How does a binder grip a surface that mixes opposite charges with small nonpolar patches? The target here, a bacterial winged helix DNA-binding domain-containing protein, offers acidic and basic side chains interspersed with alanines and an isoleucine, spread over helices and loops. Covering such a site takes water away from charged groups, a cost that new interactions have to repay.

Target sequence: MPDLDKIIHERARLLILTHLASNEDTEVSFNDIQNKLDFSSGNLSVQLRKLADANYLKIHKTYKDNKPYTTVMITASGAAALKAYLEEMEQIIKSLKK

Starting nanobody: QVQLVESGGGLVQAGGSLRLSCAASGFALSTVPAHWYRQAPGKEREWVAAISRSGRGAHYADSVKGRFTISRDNAKNTVYLQMNSLKPEDTAVYYCNVALEKEGDNYAAYWGQGTQVTVSS

The predicted pose of the binder on its target:
């Protein structure tokens, strides 16, 4: 019954997308995501790549003050998919409450 | 071999209607959500609409709400975009897009070649 997006229905990826969506169309730094969600840099990097490969976010790698600087931003596809995921989760909750 | 092929574009007068199709092959469209994007000349590719796997969840860009309807027919392995009340600013190449699992929880995005929609005033 539940039409849950498999890409989003994973703890780390759900948390990443909800964090990005709550920051209203702004690029969010890798370090901010890591600190806020308490991920190792390796695990965060892997999950961001999976989301980017699905076109749910974009990764922008650049330099700031001659140091590597990575930011990410949710895509419109990612935002729409997250919204659809949350609506399906709401339907699951409603079906249990009667 | 994964393939998406858009069709149904053309030249239409402002106020008119068109129905776009995106036929999928090499995978079952029923397993993934689908999206429509568009790209006008000299502009970035812009998201238009999304539909859930079941077709029960549909979402639209503000610029097309109330005029466009996304739908799917999983038996025909096809996604549609019904475009009504077309305006000159809807002129663009329209693309469909999906994300598929490759191996072991890895993903890739796929795009069609696009279909041209031209709306004259």
């Amino acid at each position: 019954m539940p039409d849950l997006d498999k890409i989003i229905h994973e703890r780390a990826r759900l948390l990443i997308l909800t964090h990005l969506a709550s920051n209203e169309d702004t690029e969010v730094s890798f370090n901010d995501i890591q600190n806020k969600l308490d991920f190792s840099s390796g695990n965060l990097s892997v999950q961001l790549r999976k989301l980017a490969d699905a076109n749910y976010l974009k990764i922008h790698k650049t330099y700031k003050d001659n140091k590597p600087y990575t930011t990410v931003m949710i895509t419109a596809s990612g935002a729409a998919a997250l919204k659809a995921y949350l609506e399906e989760m709401e339907q699951i909750i409603k079906s249990l409450k009667k | 071999q994964v393939q998406l092929v858009e069709s149904g574009g053309g030249l239409v007068q402002a106020g008119g209607s068109l129905r776009l199709s995106c036929a999928a092959s090499g995978f079952a469209l029923s397993t993934v959500p689908a999206h429509w994007y568009r790209q006008a000349p000299g502009k970035e590719r812009e998201w238009v609409a999304a539909i859930s796997r079941s077709g029960r969840g549909a979402h639209y860009a503000d610029s097309v709400k109330g005029r466009f309807t996304i739908s799917r027919d999983n038996a025909k392995n096809t996604v549609y975009l019904q475009m009504n009340s077309l305006k000159p600013e809807d002129t663009a190449v329209y693309y469909c897009n999906v994300a598929l699992e490759k191996e072991g929880d890895n993903y890739a995005a796929y795009w069609g070649q696009g279909t041209q929609v031209t709306v004259s005033s």

Residues are numbered sequentially along each chain, not by an antibody scheme. Nothing here is measured in a laboratory: the structures are computed, and each effect is judged from the predicted interface.

Initially, the nanobody's CDR3 loop meets the target around Lys6, Ile7, Arg13, Lys50, Asp53 and Ala54. CDR2 reaches target Asp3 and the helix bearing Lys83 to Glu88, while framework Tyr37 and Trp47 contact target Asn55, Ala76, Ser77 and Ala80. This design is the initial running best, and every candidate is built from, and compared with, the running best of the moment.

The candidate p.His35Arg/p.Asn106Glu/p.Tyr107Glu underperforms in silico by a wide margin. Before mutation, binder His35 in CDR1 rests against target Ser77, while in CDR3 Asn106 grazes target Lys50 and Tyr107 covers target Ile7 and Ala54. The mutant cannot be placed reliably, so its contacts are unknown. Glutamate seems a poor cover for nonpolar side chains, but the three mutations cannot be separated.

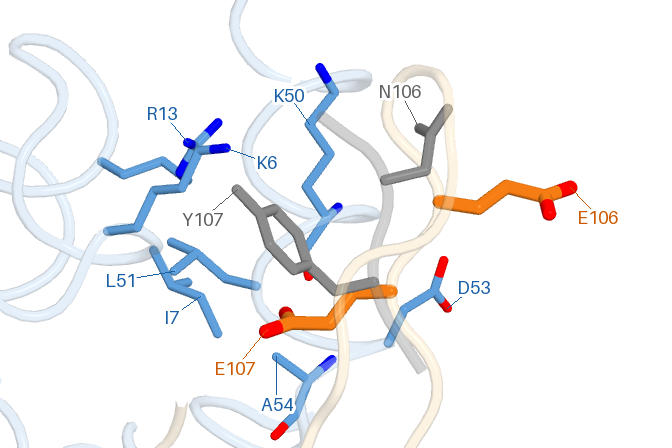
p.Tyr107Glu and p.Asn106Glu, laid onto the earlier pose near target Ile7, Lys50 and Ala54, with old side chains gray, new ones orange and target residues blue. Each close-up shows one of several predicted models, with close polar atoms joined by dashes; some don't hold up in repeat predictions, and the text doesn't count them.

With p.Asp105Asn, predicted affinity decreases sharply. Binder Asp105 in CDR3 forms salt bridges with target Arg13 and Lys50. Asparagine keeps the backbone hydrogen bond to Lys50 but loses the salt bridges, and a new contact between binder Trp47 and target Ser77 does not compensate. Because the two side chains have nearly the same shape, the negative charge is probably what matters.

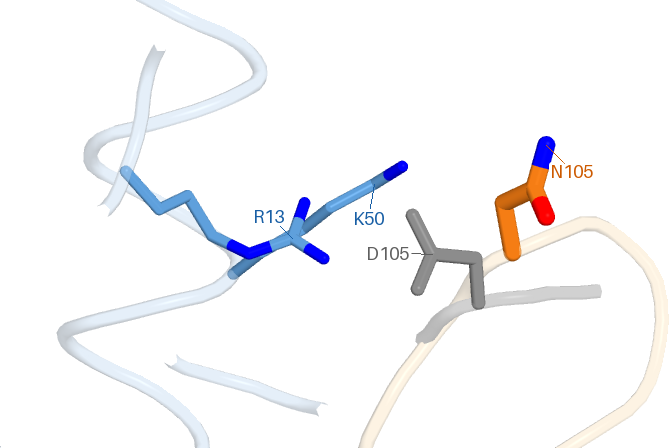
p.Asp105Asn beside target Arg13 and Lys50.

For p.His59Trp, the predicted effect is neutral. Binder His59 in CDR2 lies against target Lys83 and Ala84 and hydrogen-bonds to Glu87. Tryptophan, which also has a ring NH, preserves these interactions and adds surface against Glu87. There appears to be room for a larger ring but no reward for it, and histidine stays.

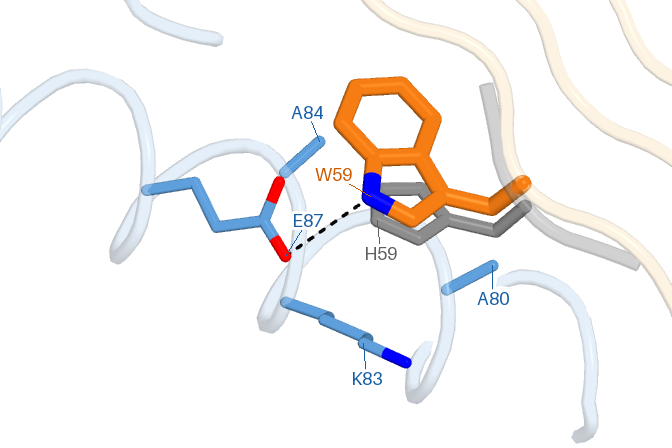
p.His59Trp with target Ala80, Lys83, Ala84 and Glu87.

The combination p.Ser52Asp/p.Asn97Lys/p.Asn106Asp has a strongly negative predicted effect. In CDR3, Lys97 gains hydrogen bonds to target Tyr56 and the Ala54 backbone, and Asp106 gains salt bridges to target Arg13 and Lys50. In CDR2, however, Asp52 replaces a hydrogen bond to target Asp3 with a close approach of like charges. The pose shifts, and binder Tyr37 loses its hydrogen bonds to target Asn55 and Ser77. Attractive new pairs may be outweighed by disruption elsewhere.

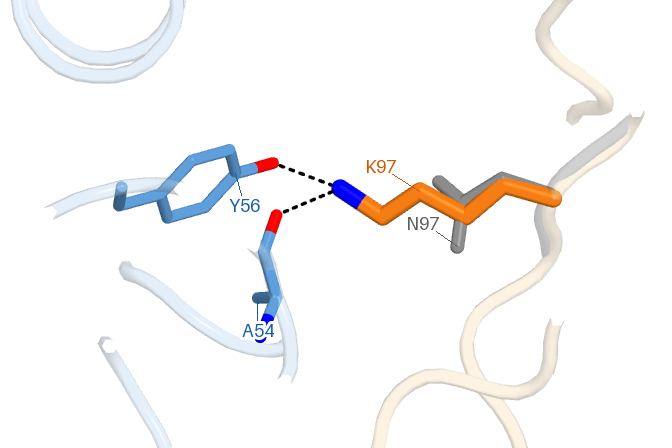
p.Asn97Lys near target Ala54 and Tyr56, with the old binder laid onto the new pose.

Within CDR3, p.Glu101Asp/p.Asp105Ile/p.Tyr107His greatly underperforms in silico. No dependable arrangement of the complex emerges. The mutations shorten the acid that paired with target Lys6, remove the charge facing target Arg13 and Lys50, and put a smaller, more polar ring in place of the one covering target Ile7. Losing the Asp105 charge could suffice, given the asparagine result.

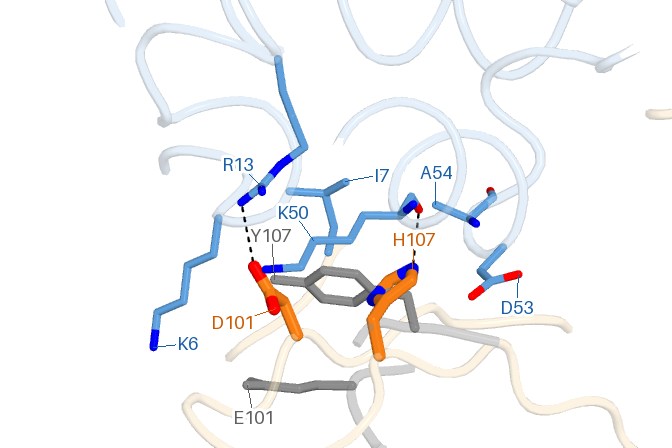
p.Tyr107His and p.Glu101Asp with target Lys6, Ile7 and Ala54.

Predicted affinity is essentially unchanged by p.Arg56Ile. This CDR2 position gives up its salt bridge to target Glu88 and leans on target Gln91 instead. Binder Ser52 switches its hydrogen bond from target Asp3 to Glu88, and Ser54 loses a hydrogen bond to Asp3. The loop seems able to trade partners at little cost, and Arg56 is retained.

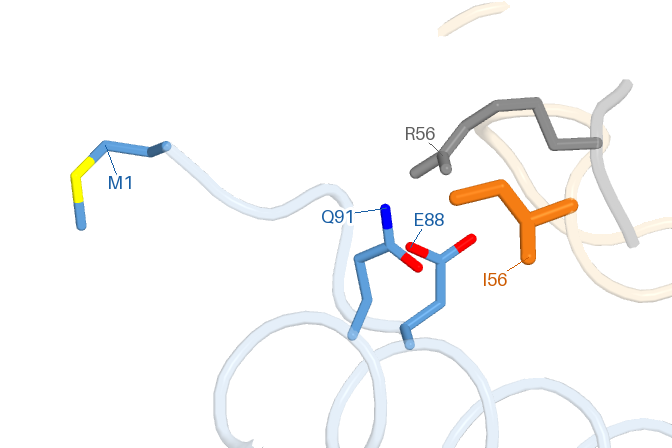
p.Arg56Ile near target Glu88 and Gln91.

Under p.Ser52Tyr/p.Tyr107Leu/p.Ala109Gly, predicted affinity decreases steeply. The nanobody's position becomes too uncertain to read contacts. Tyrosine adds bulk where binder Ser52 bonded to target Asp3, and leucine removes the ring over target Ile7 and Ala54. Glycine may loosen CDR3 where Ala109 made a backbone-to-backbone hydrogen bond with target Asp53. Any of these could contribute.

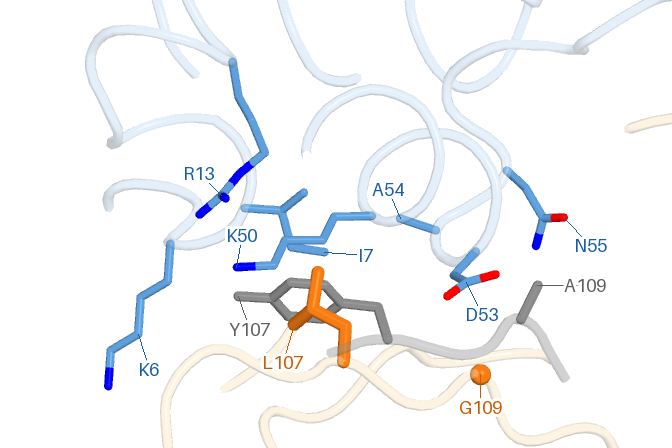
p.Tyr107Leu and p.Ala109Gly with target Ile7, Asp53 and Ala54.

The charge reversal p.Arg53Glu outperforms the running best in silico. Binder Arg53 in CDR2 had a salt bridge and a backbone hydrogen bond to target Asp3, whereas glutamate puts a like charge near it. The only gain is added contact between binder Ser52 and Asp3. These contacts do not explain the result, although it suggests that the salt bridge is dispensable. Glu53 is carried forward into the new running best.

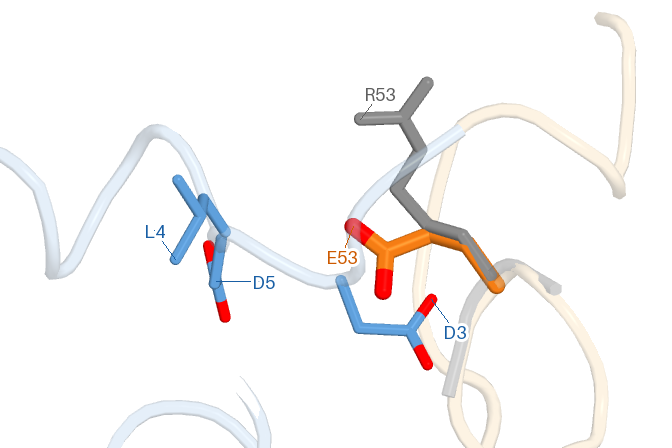
p.Arg53Glu beside target Asp3, Leu4 and Asp5.

The predicted effect of p.Ser52Ala/p.Ser54Val/p.Ala99Pro is large and negative. Both CDR2 serines had hydrogen-bonded to target Asp3. Ala52 now makes no lasting contact, and Val54 lies against Asp3 without bonding. In CDR3, Pro99 extends alanine's contact with target Ala54 to Ile7 and Tyr56. The lost hydroxyls or proline's backbone constraint might outweigh that extra surface.

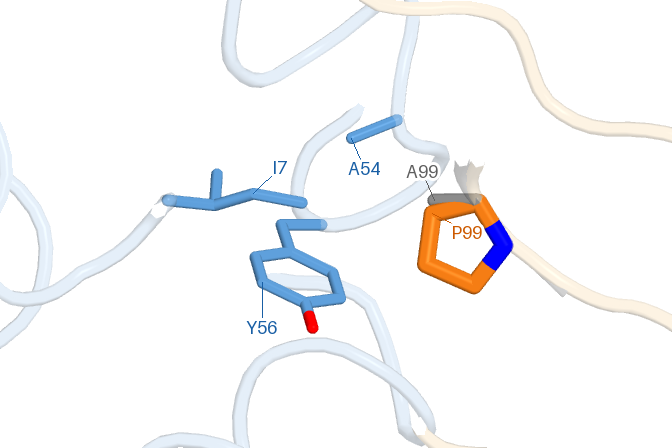
p.Ala99Pro with target Ile7, Ala54 and Tyr56.

Next, p.Gly57Phe performs on a par with the running best in silico. Binder Gly57 in CDR2 hardly reaches the target, but phenylalanine lies along target Glu87, Glu88 and Gln91. Binder Ser54 gains a hydrogen bond to Glu88, while both it and Ser52 lose interactions with target Asp3. Gains and losses may cancel, and the mutation is not adopted at this point.

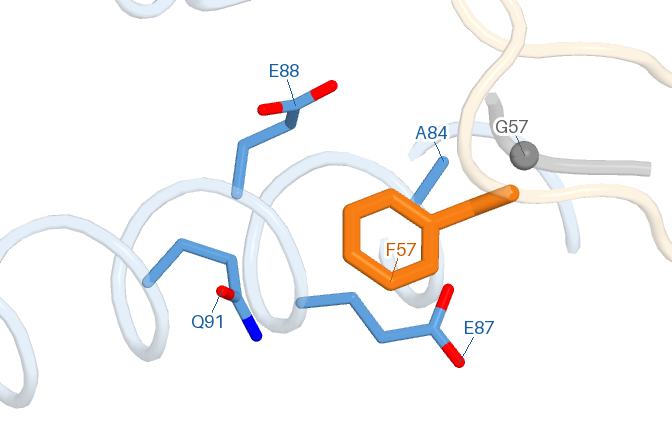
p.Gly57Phe along target Ala84, Glu87, Glu88 and Gln91.

On its own, p.Tyr107Gly causes a large decrease in predicted affinity. Without the CDR3 side chain that covered target Ile7 and Ala54, the nanobody has no well-defined placement. This isolates position 107 as important, probably because the ring buries nonpolar surface, although glycine's flexibility could add to the damage.

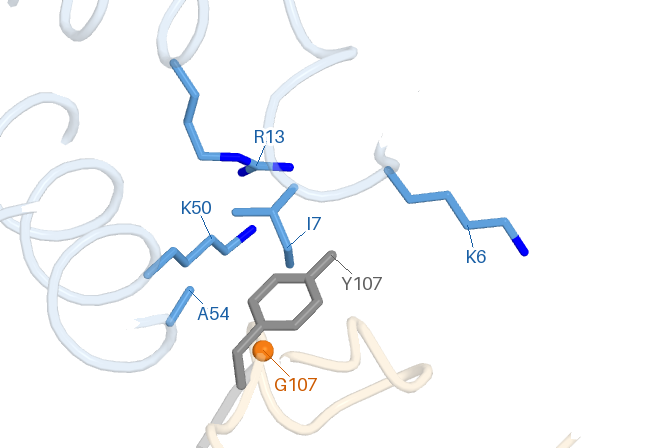
p.Tyr107Gly near target Lys6, Ile7 and Ala54.

The more conservative p.Ser52Thr/p.Ser54Asn/p.Tyr107Phe underperforms in silico. Binder Thr52 leaves target Asp3 and only skims Ala84, while Asn54 keeps the backbone hydrogen bond to Asp3 but loses serine's side-chain bond. Phe107 still covers target Ile7, though no longer Ala54. Retaining a six-membered ring may limit the loss, but the role of tyrosine's hydroxyl cannot be separated from the CDR2 changes.

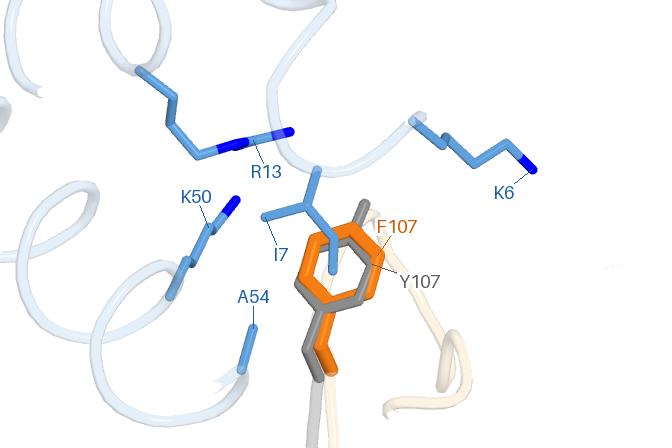
p.Tyr107Phe with target Lys6, Ile7 and Ala54.

For p.Asp105Ile/p.Tyr107Pro/p.Ala108Ser, the predicted effect is heavily negative. Binder Ile105 has no stable partner in place of target Arg13 and Lys50. Pro107 abandons target Ile7 and Ala54 and only brushes Asp53, as position 108 does both before and after mutation. Gains elsewhere, including binder Glu101 against target Ile7, apparently cannot replace two side chains already shown to matter individually.

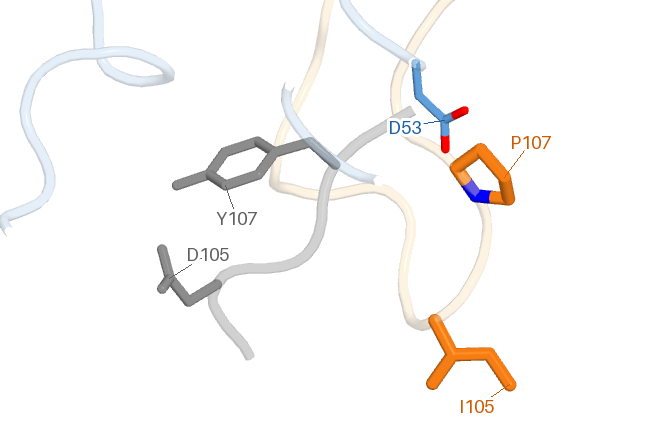
p.Tyr107Pro and p.Asp105Ile near target Asp53, with the old binder laid onto the new pose.

With p.Ala99His, predicted affinity increases. Alanine at this CDR3 position touched only target Ala54, whereas histidine also reaches Ile7 and hydrogen-bonds to the target's Asp53 backbone. The pose shifts: binder Pro33 meets target Asp5, Ser52 moves from target Asp3 to Glu88, and Trp47 gains contact with target Ser77 as His35 and Tyr37 lose interactions there. A ring that both covers surface and bonds may suit this spot, though the repositioning could also contribute. His99 joins the running best.

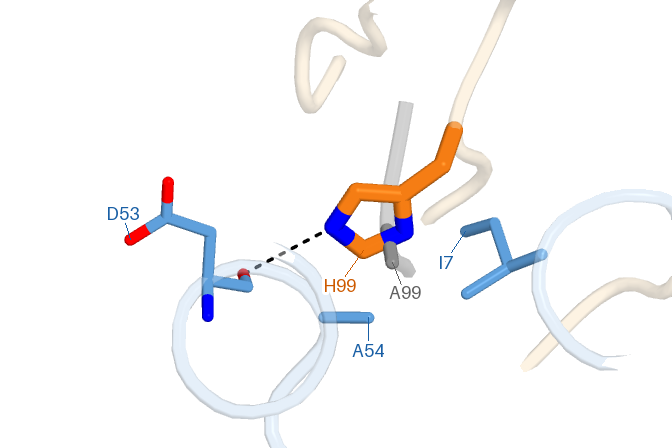
p.Ala99His with target Ile7, Asp53 and Ala54.

The candidate p.Gly57Leu/p.Ala58Asp/p.Tyr107Asp severely underperforms in silico, and its binding geometry is unresolved. In the running best, CDR2 residues Gly57 and Ala58 have little or no target contact, while Tyr107 now lies against target Lys6 and Ile7 and hydrogen-bonds to the Lys6 backbone. Replacing that ring with a short acid is the likeliest cause, in line with the other substitutions there, but it is not isolated.

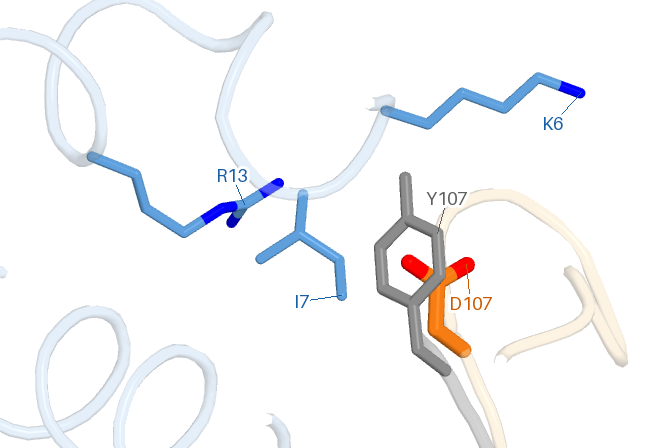
p.Tyr107Asp near target Lys6, Ile7 and Arg13.

The predicted effect of p.Glu53Ser/p.Gly57Phe/p.Lys102Glu is positive. Binder Phe57 lies against target Ala84, Glu87, Glu88 and Gln91, where glycine made only glancing contact, and binder Arg56 loses its contact with Gln91. Ser53 gives up glutamate's hydrogen bond to the target's Asp5 backbone and scarcely meets Asp3. Position 102 in CDR3 has no persistent contact either way. The shifted pose may accommodate phenylalanine better, or removing an acid near Asp3 may help. Since phenylalanine alone was neutral earlier, no single mutation earns the credit, and all three are kept.

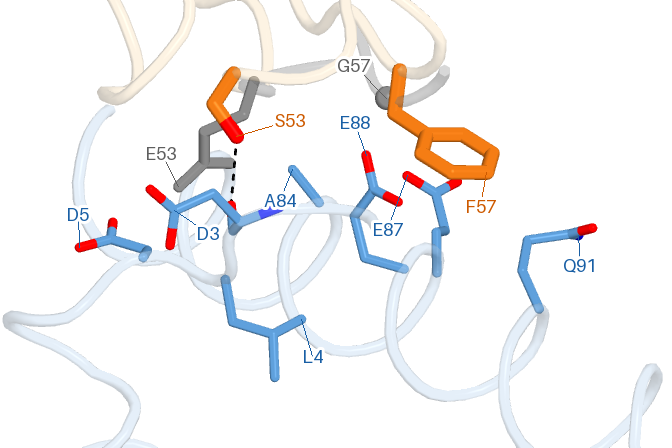
p.Gly57Phe and p.Glu53Ser with target Asp3, Asp5, Ala84, Glu87, Glu88 and Gln91.

That candidate is the best overall. It carries p.Arg53Ser/p.Gly57Phe/p.Ala99His/p.Lys102Glu relative to the start, far outperforms it in silico, and has a confidently predicted interface.

Final sequence: QVQLVESGGGLVQAGGSLRLSCAASGFALSTVPAHWYRQAPGKEREWVAAISSSGRFAHYADSVKGRFTISRDNAKNTVYLQMNSLKPEDTAVYYCNVHLEEEGDNYAAYWGQGTQVTVSS

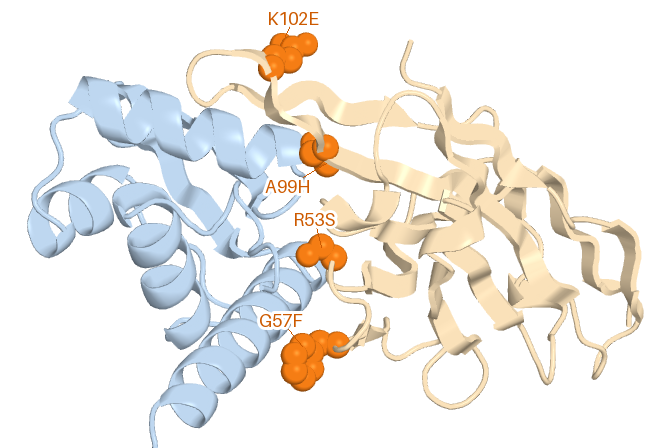
The whole final complex, with the target pale blue, the binder pale orange and side chains that differ from the start as orange spheres.

The predictions favor a CDR3 with an acid at position 105, facing target Arg13 and Lys50, and a tyrosine at 107, against target Lys6 and Ile7. Histidine at 99 adds cover over target Ile7 and Ala54. Between the loops, framework Tyr37 hydrogen-bonds to target Asn55 and Trp47 covers target Ala76, Ser77 and Ala80, although neither binder residue is tested by mutation.

On the CDR2 side, the favored design lays rings along the target helix: phenylalanine at 57 and, at 59, histidine, for which tryptophan served equally well earlier. Serines at 52 and 54 hydrogen-bond to target Glu88. The salt bridge from binder Arg56 to Glu88 appears replaceable, and position 53 needs no positive charge.

The clearest things to avoid are neutralizing binder Asp105 and stripping the ring from Tyr107. Every candidate that replaces Ser52 also has lower predicted affinity, though always alongside other mutations, so a small hydroxyl side chain is the cautious choice there.